The target is a bacterial N-acetylhexosamine 1-kinase: MNVDLQHLAPHFQFRGPIMAAIPYGSGHINDTYKVTVEQGGQPVNYIVQRVNHKVFTKTAELMRNIQRVTEHIRRKLEAIPGSDPSRETLTLIPTTDNNCFYQDKDGNFWRTYIFIEKARTYDTVSSTEQARQAARAFGTFQGMLMDLPGGPLFETIPDFHHTPQRFKRLQDAIKTDSKNRAAKAAAEISFALKRGDSVATVVDGLAAGTLPWRVTHNDTKINNVMLNDDDGRGICVIDLDTVMPGSILYDFGDQVRTTTATAAEDEQDLSKVQFRLDMFEALIRGYLETAGSFLNDEEIRLLPFSGRLITFEIGIRFLTDYLEGDVYFKTHRPDHNLDRCRTQFEMVRQMEEKAEAMEKLLASCLKNR

The starting design is a 72-residue minibinder: SFPVFSEEDYREFARRFERENPGRADERSFQNALSDEADPIILRTREALKERGLDPSKFFLLLKDGELTLTA

The predicted pose of the binder on its target:
């Protein structure tokens, strides 16, 4: 933590000097600080972030997406009695030249949000109630953005969840075998190649119009929902760096992937990797509580499938990177991406085993609506 | 510069957190707890400066290397 944040004060519309800064958050992509400003005799807290422009290469477009999204949600919240827009959506603090980000002399991108008091994020789900609250929050987020004006958001990471393209790249990586790794991954390659028939389901639905294009978050982990300290309610969706046009099935599928596993994404002992059906039930119930009124029948029907699809997609991304020589995902040991692939494929296998139970849970949740 | 939350205070905090929360895989829980520990110290330092007739805006508190340090 060697960043001197005092040089940022004149570039943002703070109403006083920065008096304190502490590191805040567990993110590995952006650098996040809780910053205290002396404002009119009162300490006021902000979140100041350096955006990792090496990962988010279309940073100005990304910031425009965030601005459009958060301003629209604020407007909708202002029409809801009892809402608190300062806590229930991110609020960008403009720069002194009225932009939504500051670019410093070294090319770093900086942004500032209002700090959301008496709420926090968690890296792991500690209960089914937290899973339900997170799913409710993403449903509310998506619902508020159904009527976002001004046309589609920028696609800042093209084809992010284009599973057929991800699968084609895997097939090419297998054929090339440029790092001579295919033999060690033979079981994983076999697993993946057997599942090519369903990779286009969501892309085809979007193209045919049976699945609508919506605004999607694309990073629906528990740590991207702020939970209220007092009652655990999910009050704000954060980390909007991958908000783009897509299908809500991308969001729900990634929520299943990240919330239902008992083990870390890179667990080496596959006996520790378990799919939690109780967490899936909490996700389905929570999501339908806030999204059920706007989802069409095909979206609802595909919710269980989306878990397998996105888990499979992430697994083949790890396998492809392994075969290509670990060029995209950061690794800390030999075969780290293969370990990650193995956990995802084990989750897919278990979701396939429990597919009937997952469908029965969905049907049960729909009956009780 | 002057530490208002020393390296020893940080180590004591970290030992307490580990004892109360076994394992360190959940970095967010640690950062939440650290923010909760630091907030009252920041506020008390601000009030102490004001009580001494000093302008808090002329000072900066930074948490760096496990130490919360006041500089002018």
């Amino acid at each position: 933590m060697n960043v001197d944040l005092q040089h940022l004060a004149p570039h943002f519309q703070f109403r006083g000097p920065i008096m304190a800064a502490i590191p805040y958050g567990s993110g590995h992509i952006n650098d996040t600080y809780k910053v205290t400003v002396e404002q009119g005799g009162q300490p006021v807290n902000y979140i100041v972030q350096r955006v990792n422009h090496k990962v988010f290469t279309k940073t100005a477009e990304l910031m425009r997406n965030i601005q459009r999204v958060t301003e629209h949600i604020r407007r909708k919240l202002e029409a809801i009695p009892g809402s608190d827009p300062s806590r229930e959506t991110l609020t960008l603090i403009p720069t002194t030249d009225n932009n939504c980000f500051y670019q410093d002399k070294d090319g770093n991108f900086w942004r500032t949000y209002i700090f959301i008091e008496k709420a926090r994020t968690y890296d792991t789900v500690s209960s089914t109630e937290q899973a339900r609250q997170a799913a409710r929050a993403f449903g509310t987020f998506q619902g508020m953005l159904m009527d976002l004006p001004g046309g589609p958001l920028f696609e800042t990471i093209p084809d992010f969840h284009h599973t057929p393209q991800r699968f084609k790249r895997l097939q090419d990586a297998i054929k090339t075998d440029s790092k001579n790794r295919a033999a060690k991954a033979a079981a994983e390659i076999s697993f993946a190649l057997k599942r090519g028939d369903s990779v286009a389901t969501v892309v085809d639905g979007l193209a045919a119009g049976t699945l609508p294009w919506r605004v999607t978050h694309n990073d629906t982990k528990i740590n991207n929902v702020m939970l209220n300290d007092d009652d655990g309610r999910g009050i704000c969706v954060i980390d909007l760096d991958t908000v783009m046009p897509g299908s809500i099935l991308y969001d729900f599928g990634d929520q299943v992937r990240t919330t239902t596993a008992t083990a870390a994404e890179d667990e080496q002992d596959l006996s520790k990797v378990q799919f939690r059906l109780d967490m899936f039930e909490a996700l389905i119930r929570g999501y339908l509580e806030t999204a059920g009124s706007f989802l069409n029948d095909e979206e609802i029907r595909l919710l269980p499938f989306s878990g397998r699809l996105i888990t499979f997609e992430i697994g083949i991304r790890f396998l492809t990177d392994y075969l290509e020589g670990d060029v995209y995902f950061k690794t800390h040991r030999p075969d780290h991406n293969l370990d990650r692939c193995r956990t995802q494929f084990e989750m897919v296998r278990q979701m396939e085993e429990k597919a009937e139970a997952m469908e029965k849970l969905l049907a049960s949740c729909l009956k009780n609506r | 510069s002057f530490p208002v939350f020393s390296e020893e205070d940080y180590r004591e905090f970290a030992r307490r957190f580990e004892r109360e929360n076994p394992g360190r895989a959940d970095e967010r829980s640690f950062q939440n707890a650290l923010s909760d520990e630091a907030d009252p110290i920041i506020l008390r330092t601000r009030e102490a400066l004001k009580e001494r007739g000093l302008d808090p805006s002329k000072f900066f508190l930074l948490l760096k290397d496990g130490e919360l340090t006041l500089t002018a």

The binder's second strand, around Phe60 to Leu63, pairs with a target strand through backbone hydrogen bonds to Met19 and Ala21. Its second helix runs from the target loops carrying Tyr24 to Ser26 and Arg120 to Asp123, past target Lys34, to target Glu38. All structures and binding effects here come from computation, not measurement. Each step makes two substitutions in the parent sequence, the best binder so far.

## Step 1: Positions 28 and 64

The substitutions are Arg28 to Tyr and Lys64 to Ile. Arg28, on the helix, lies against target Gly25 and Thr121 to Asp123, hydrogen bonding to Thr121 and, through its backbone, Asp123. Lys64, on the strand, grazes target Asn2.

The variant is predicted to bind far more weakly and has no reliable placement on the target. A rigid ring may fit poorly between the target loops, but either substitution could be responsible.

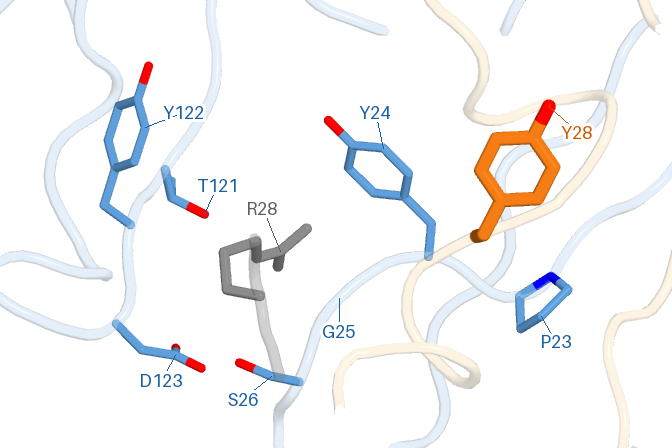
Arg28 to Tyr is overlaid on the parent pose near target Gly25 and Tyr122, with the old side chain gray, the new one orange and target residues blue. Here and below, any dashes link polar atoms that lie close in one sampled model; some don't hold up in repeat predictions, and the text doesn't count them.

## Step 2: Positions 28 and 60

Arg28 to Met removes the charge beside the target loops. Phe60 to Tyr adds a hydroxyl to a strand residue nestled against target Gln6 and Ile18 to Ala21.

This pair is expected to hurt greatly, and its binding geometry is uncertain. Burying a hydroxyl in that mostly nonpolar patch could be costly, though its effect is not isolated.

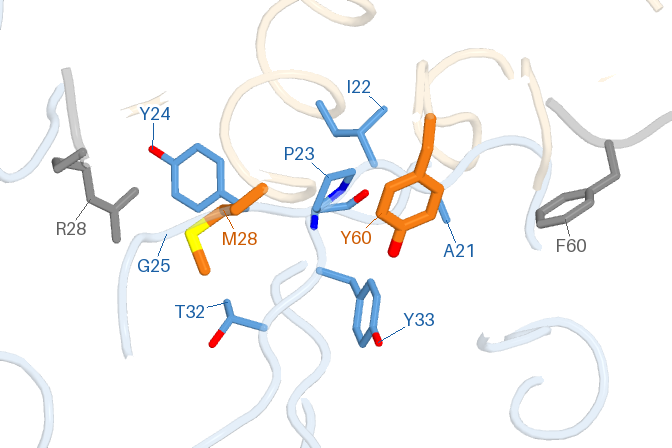
Arg28 to Met and Phe60 to Tyr are overlaid on the parent pose, with target Ala21 to Gly25.

## Step 3: Positions 36 and 60

Asp36 to Asn neutralizes the helix residue that forms a salt bridge with target Arg120, while Phe60 to Arg replaces the ring lying on the target strand.

The result is expected to be a much weaker binder. No dependable complex emerges, but putting a charge on a largely hydrophobic surface is a plausible cause.

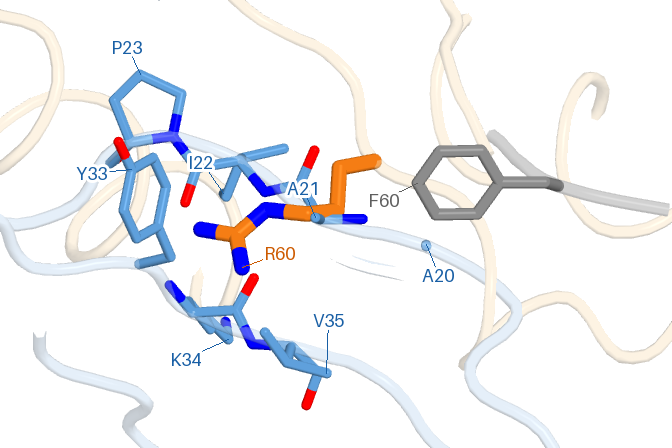
Phe60 to Arg is overlaid on the parent pose, with target Ala20 to Pro23.

## Step 4: Positions 28 and 63

Arg28 to Ile puts a branched hydrocarbon beside target Thr121 and Asp123. Leu63 to Tyr enlarges a strand residue resting on target Ile22 and Pro23.

Binding is predicted to be far weaker, with no trustworthy pose. Isoleucine may suit its polar neighbors poorly, or tyrosine may be too bulky.

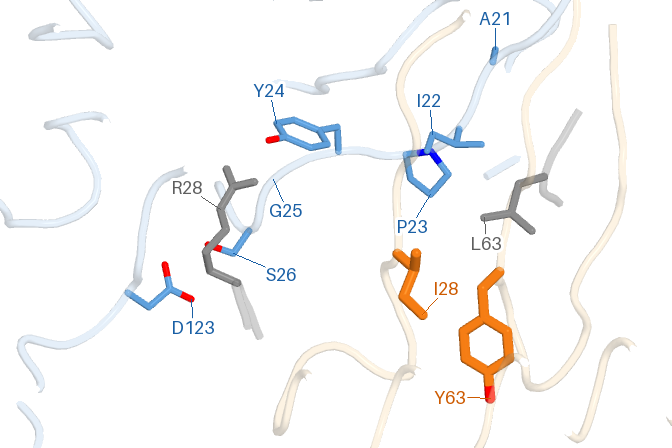
Arg28 to Ile and Leu63 to Tyr are overlaid on the parent pose, with target Ile22, Pro23 and Asp123.

## Step 5: Positions 28 and 61

Arg28 to Ser shortens the side chain between the target loops. Leu61 to Phe alters a residue that touches target Ala20 and pairs with the backbone of Met19 and Ala21.

Together they are expected to hurt badly, leaving the binder's position unresolved. The ring might disturb strand pairing, but this step cannot separate the two effects.

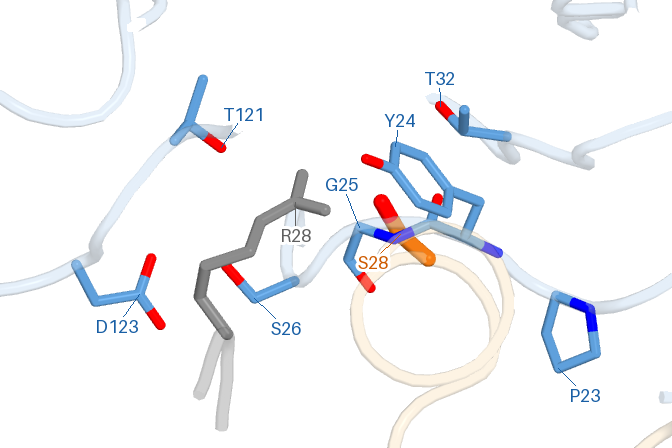
Arg28 to Ser is overlaid on the parent pose, with target Ser26, Thr121 and Asp123.

## Step 6: Positions 32 and 61

Asn32 to His changes a helix residue that touches target Arg120 and hydrogen bonds to the Thr121 backbone. Leu61 to Met places a flexible chain over target Ala20.

This variant is predicted to bind more tightly and becomes the parent sequence. His32 keeps the asparagine's contacts, adds packing against target Tyr24, and gains hydrogen bonds to Tyr24 and Thr121. Met61 preserves the leucine's contacts. Histidine's bridging of the two loops is a likely explanation, although methionine may contribute.

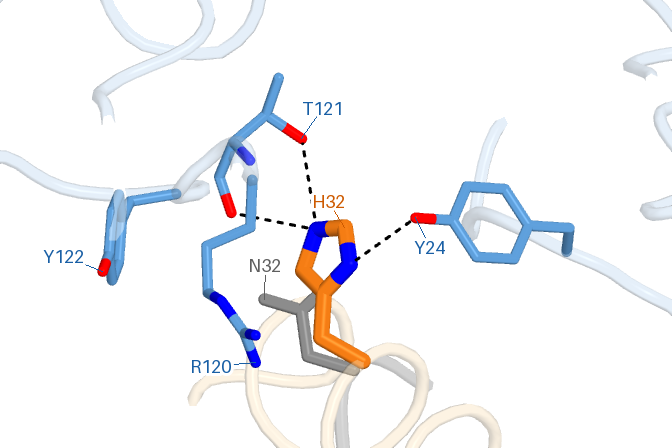
Asn32 to His is shown with target Tyr24, Arg120 and Thr121.

## Step 7: Positions 28 and 31

Arg28 to Ser is now paired with Gln31 to Leu. In this parent sequence, Arg28 contacts target Thr121, Tyr122 and Asn223 and forms a salt bridge with Asp123. Gln31, a helical turn away, rests on target Gly25.

The pair is expected to help, and both substitutions are kept. Ser28 gives up the salt bridge but hydrogen bonds to target Ser26 and Asp123, while Leu31 stays on Gly25. Binder His32 trades its bonds to target Thr121 for one to Arg120, and binder Lys50 gains a salt bridge with target Glu38. A small hydroxyl side chain seems well suited to linking the loops, suggesting that step 5 reflects Phe61 or the different surrounding sequence.

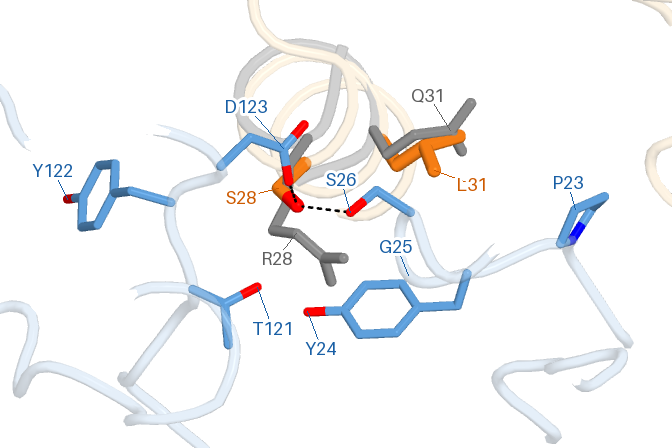
Arg28 to Ser and Gln31 to Leu are shown with target Gly25, Ser26 and Asp123.

## Step 8: Positions 60 and 64

Phe60 to Leu shrinks the side chain spanning target Gln6 and Ile18 to Ala21. Lys64 to Gln changes a residue now hydrogen bonded to target Asn2.

The variant is expected to be a weaker binder. Leu60 no longer reaches target Ala20 or Ala21, Gln64 shifts to target Met1, and binder Lys50 loses its salt bridge. Reduced coverage of the target strand probably contributes.

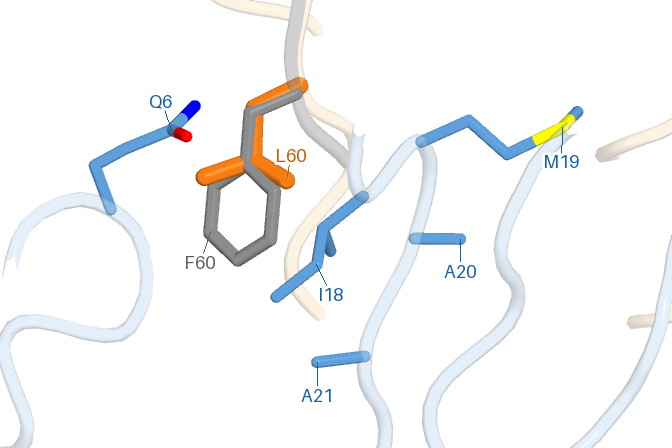
Phe60 to Leu is shown with target Gln6 and Ile18 to Ala21.

## Step 9: Positions 27 and 31

Glu27 to Pro alters a residue at the helix start that touches target Ser26 and bonds through its backbone to target Asp123. Leu31 to Gln restores the original residue over target Gly25.

This design is predicted to bind much more weakly and cannot be placed with confidence. Proline is the likelier culprit, since it lacks a backbone NH to donate and earlier designs accommodate Gln31.

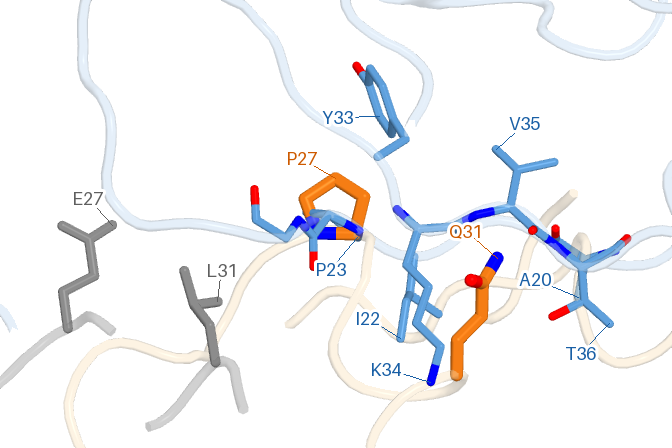
Glu27 to Pro and Leu31 to Gln are overlaid on the parent pose, with target Pro23, Tyr24 and Lys34.

## Step 10: Positions 39 and 59

Asp39 to Val replaces the helix's salt bridge partner for target Lys34. Phe59 to Trp enlarges a loop residue that only brushes target Ile18 and Met19.

These substitutions are expected to hurt severely. Val39 makes no lasting target contact, and Trp59 remains peripheral. The lost charge pair is the simplest explanation, though tryptophan could also affect the binder's fold.

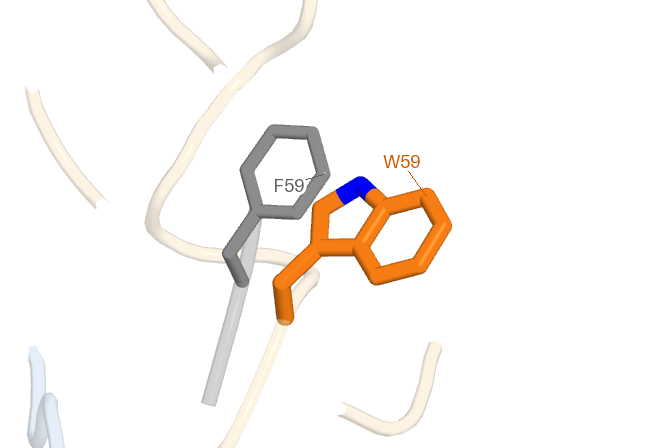
Phe59 to Trp is shown with no target residue close enough to draw.

## Step 11: Positions 32 and 39

His32 to Asn reverts the residue hydrogen bonded to target Tyr24 and Arg120. Asp39 to Ser removes the charge facing target Lys34.

A far weaker binder is expected. Asn32 hardly reaches Tyr24, Ser39 holds Lys34 by only a hydrogen bond, and binder Asp26 and Glu27 lose hydrogen bonds to target Asp123. Loosening two attachment points may let the helix shift.

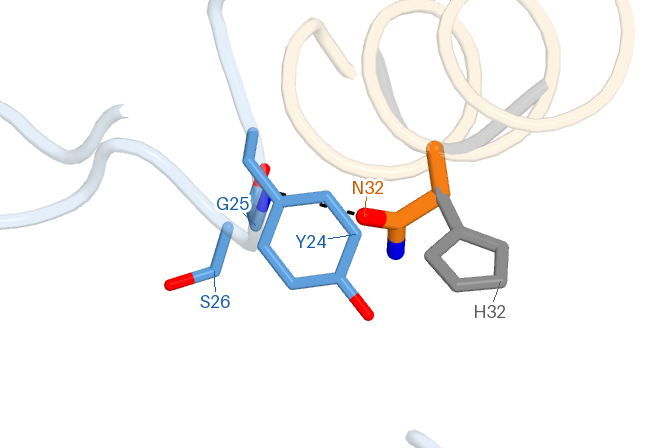
His32 to Asn is shown with target Tyr24 to Ser26, the parent binder overlaid on the new pose.

## Step 12: Positions 26 and 28

Asp26 to His changes a loop residue that hydrogen bonds to the backbone of target Asp123 despite their like charges. Ser28 to Arg replaces the link between target Ser26 and Asp123.

The variant is predicted to bind far more weakly. His26 only skims target Asp123 and Thr124. Arg28 reaches the target Asn223 backbone and keeps its own backbone bond to Asp123, but serine's side-chain bonds are gone. These losses may outweigh any relief of charge repulsion.

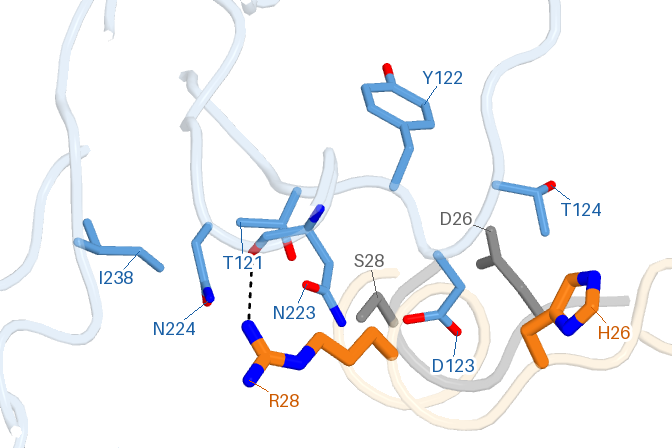
Asp26 to His and Ser28 to Arg are shown with target Asp123, Thr124 and Asn223.

## Step 13: Positions 27 and 46

Glu27 to Gln removes a negative charge near target Asp123. Arg46 to Ala truncates a helix residue that lies on target Met19 and forms a salt bridge with Glu38.

Predicted binding is essentially unchanged, and the parent sequence stays. Gln27 keeps the contact with target Ser26 and the backbone bond to Asp123, while Ala46 scarcely meets Met19. Neither charge appears essential, although opposing effects could cancel.

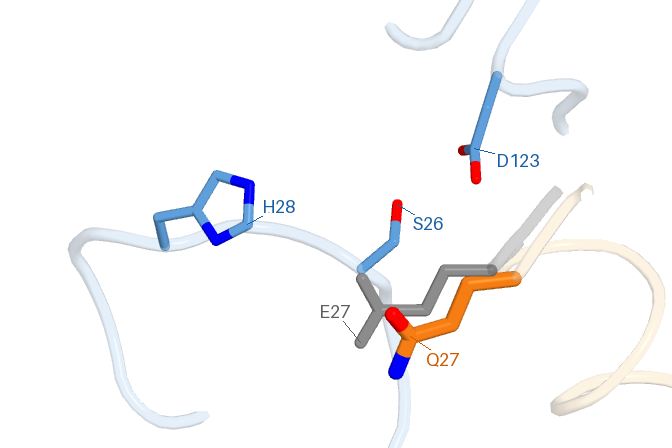
Glu27 to Gln is shown with target Ser26, His28 and Asp123.

## Step 14: Positions 46 and 63

Arg46 to Thr shortens the residue contacting target Met19 and Glu38. Leu63 to Met changes the side chain over target Ile22 and Pro23.

This is expected to be a stronger binder, and both substitutions carry forward. Thr46 stays against Met19 without the salt bridge, and Met63 retains the leucine's packing and backbone bond to target Ala21. No new contact explains the gain.

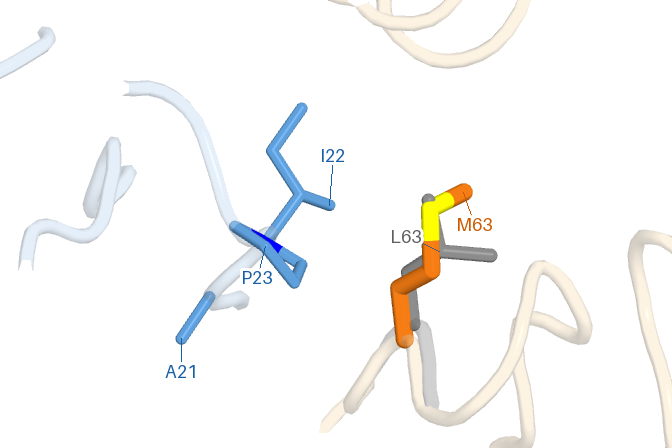
Leu63 to Met is shown with target Ala21, Ile22 and Pro23.

## Step 15: Positions 56 and 64

Pro56 to Leu alters a loop residue resting on target Met19. Lys64 to Met changes one that now has no persistent target contact.

The pair is expected to hurt greatly, and the bound arrangement is unclear. Proline may shape the loop leading into the binder's strand, but an effect of Met64 cannot be excluded.

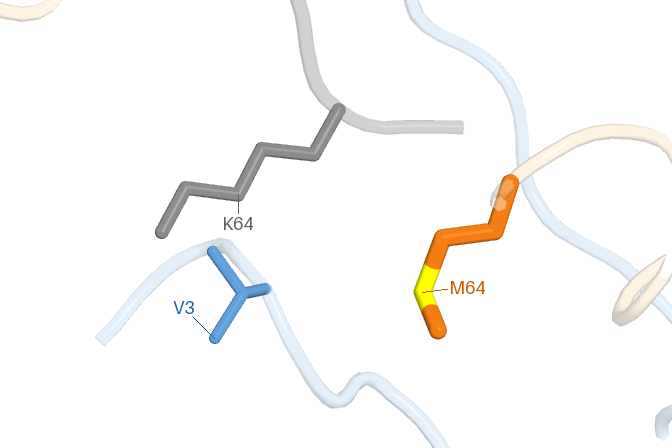
Lys64 to Met is overlaid on the parent pose, with target Val3.

## Step 16: Positions 28 and 31

Ser28 to Thr adds a methyl group between target Ser26 and Asp123. Leu31 to Phe puts a ring over target Gly25.

The variant is predicted to bind more weakly and is set aside. Phe31 spreads across target Pro23 to Ser26, but Thr28 lacks the Ser26 bond, and binder Asp26 and His32 lose their bonds to target Asp123 and Arg120, respectively. The added bulk may disrupt the polar network more than the extra packing repays.

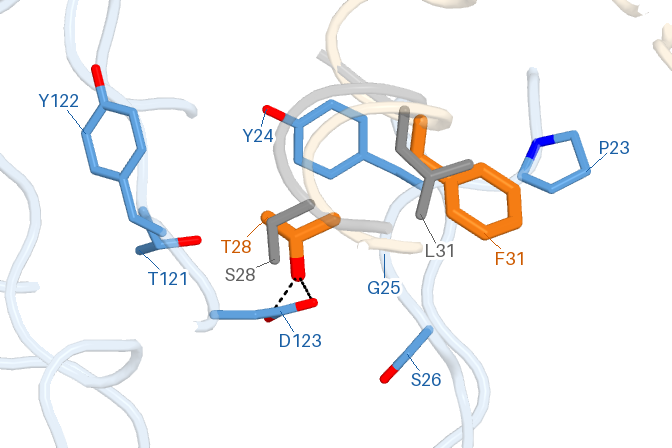
Ser28 to Thr and Leu31 to Phe are shown with target Pro23 to Ser26 and Thr121 to Asp123.

## What the predictions favor

The best design overall comes from step 14: SFPVFSEEDYREFARRFERENPGRADESSFLHALSDEADPIILRTTEALKERGLDPSKFFMLMKDGELTLTA

It carries Ser28, Leu31, His32, Thr46, Met61 and Met63, has a confidently modelled interface, and is predicted to bind far more tightly than the start.

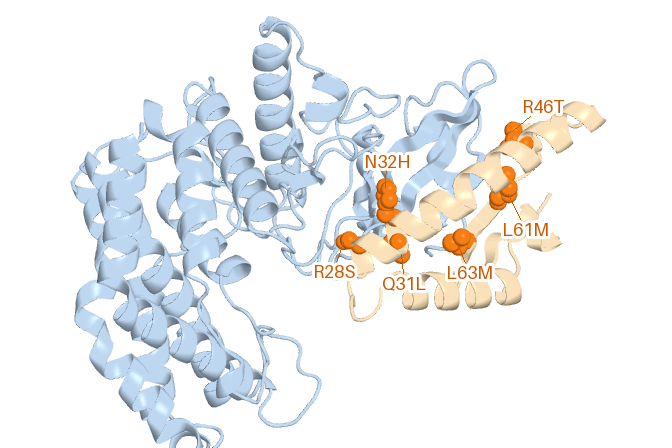
The whole final complex shows the target in pale blue, the binder in pale orange and side chains that differ from the start as orange spheres.

Because substitutions come in pairs, preferences at single positions are inferences. On the binder's strand, the predictions favor intact backbone pairing with target Met19 and Ala21, phenylalanine at 60 to cover the nonpolar patch, and flexible hydrophobic side chains such as methionine at 61 and 63, with Pro56 in the preceding loop.

Along the helix, they favor small, polar Ser28 between target Ser26 and Asp123, supported by binder Asp26 and the backbone of position 27. They also favor a medium-sized aliphatic residue at 31, histidine at 32 to bridge target Tyr24 and Arg120, and a negative charge at 39 for target Lys34. Threonine suffices at 46, with binder Lys50 pairing with target Glu38.

The predictions argue against proline at 27, added bulk at 28 and 31, neutral residues at 39, aromatic rings at 61 or 63, and smaller or more polar replacements for Phe60.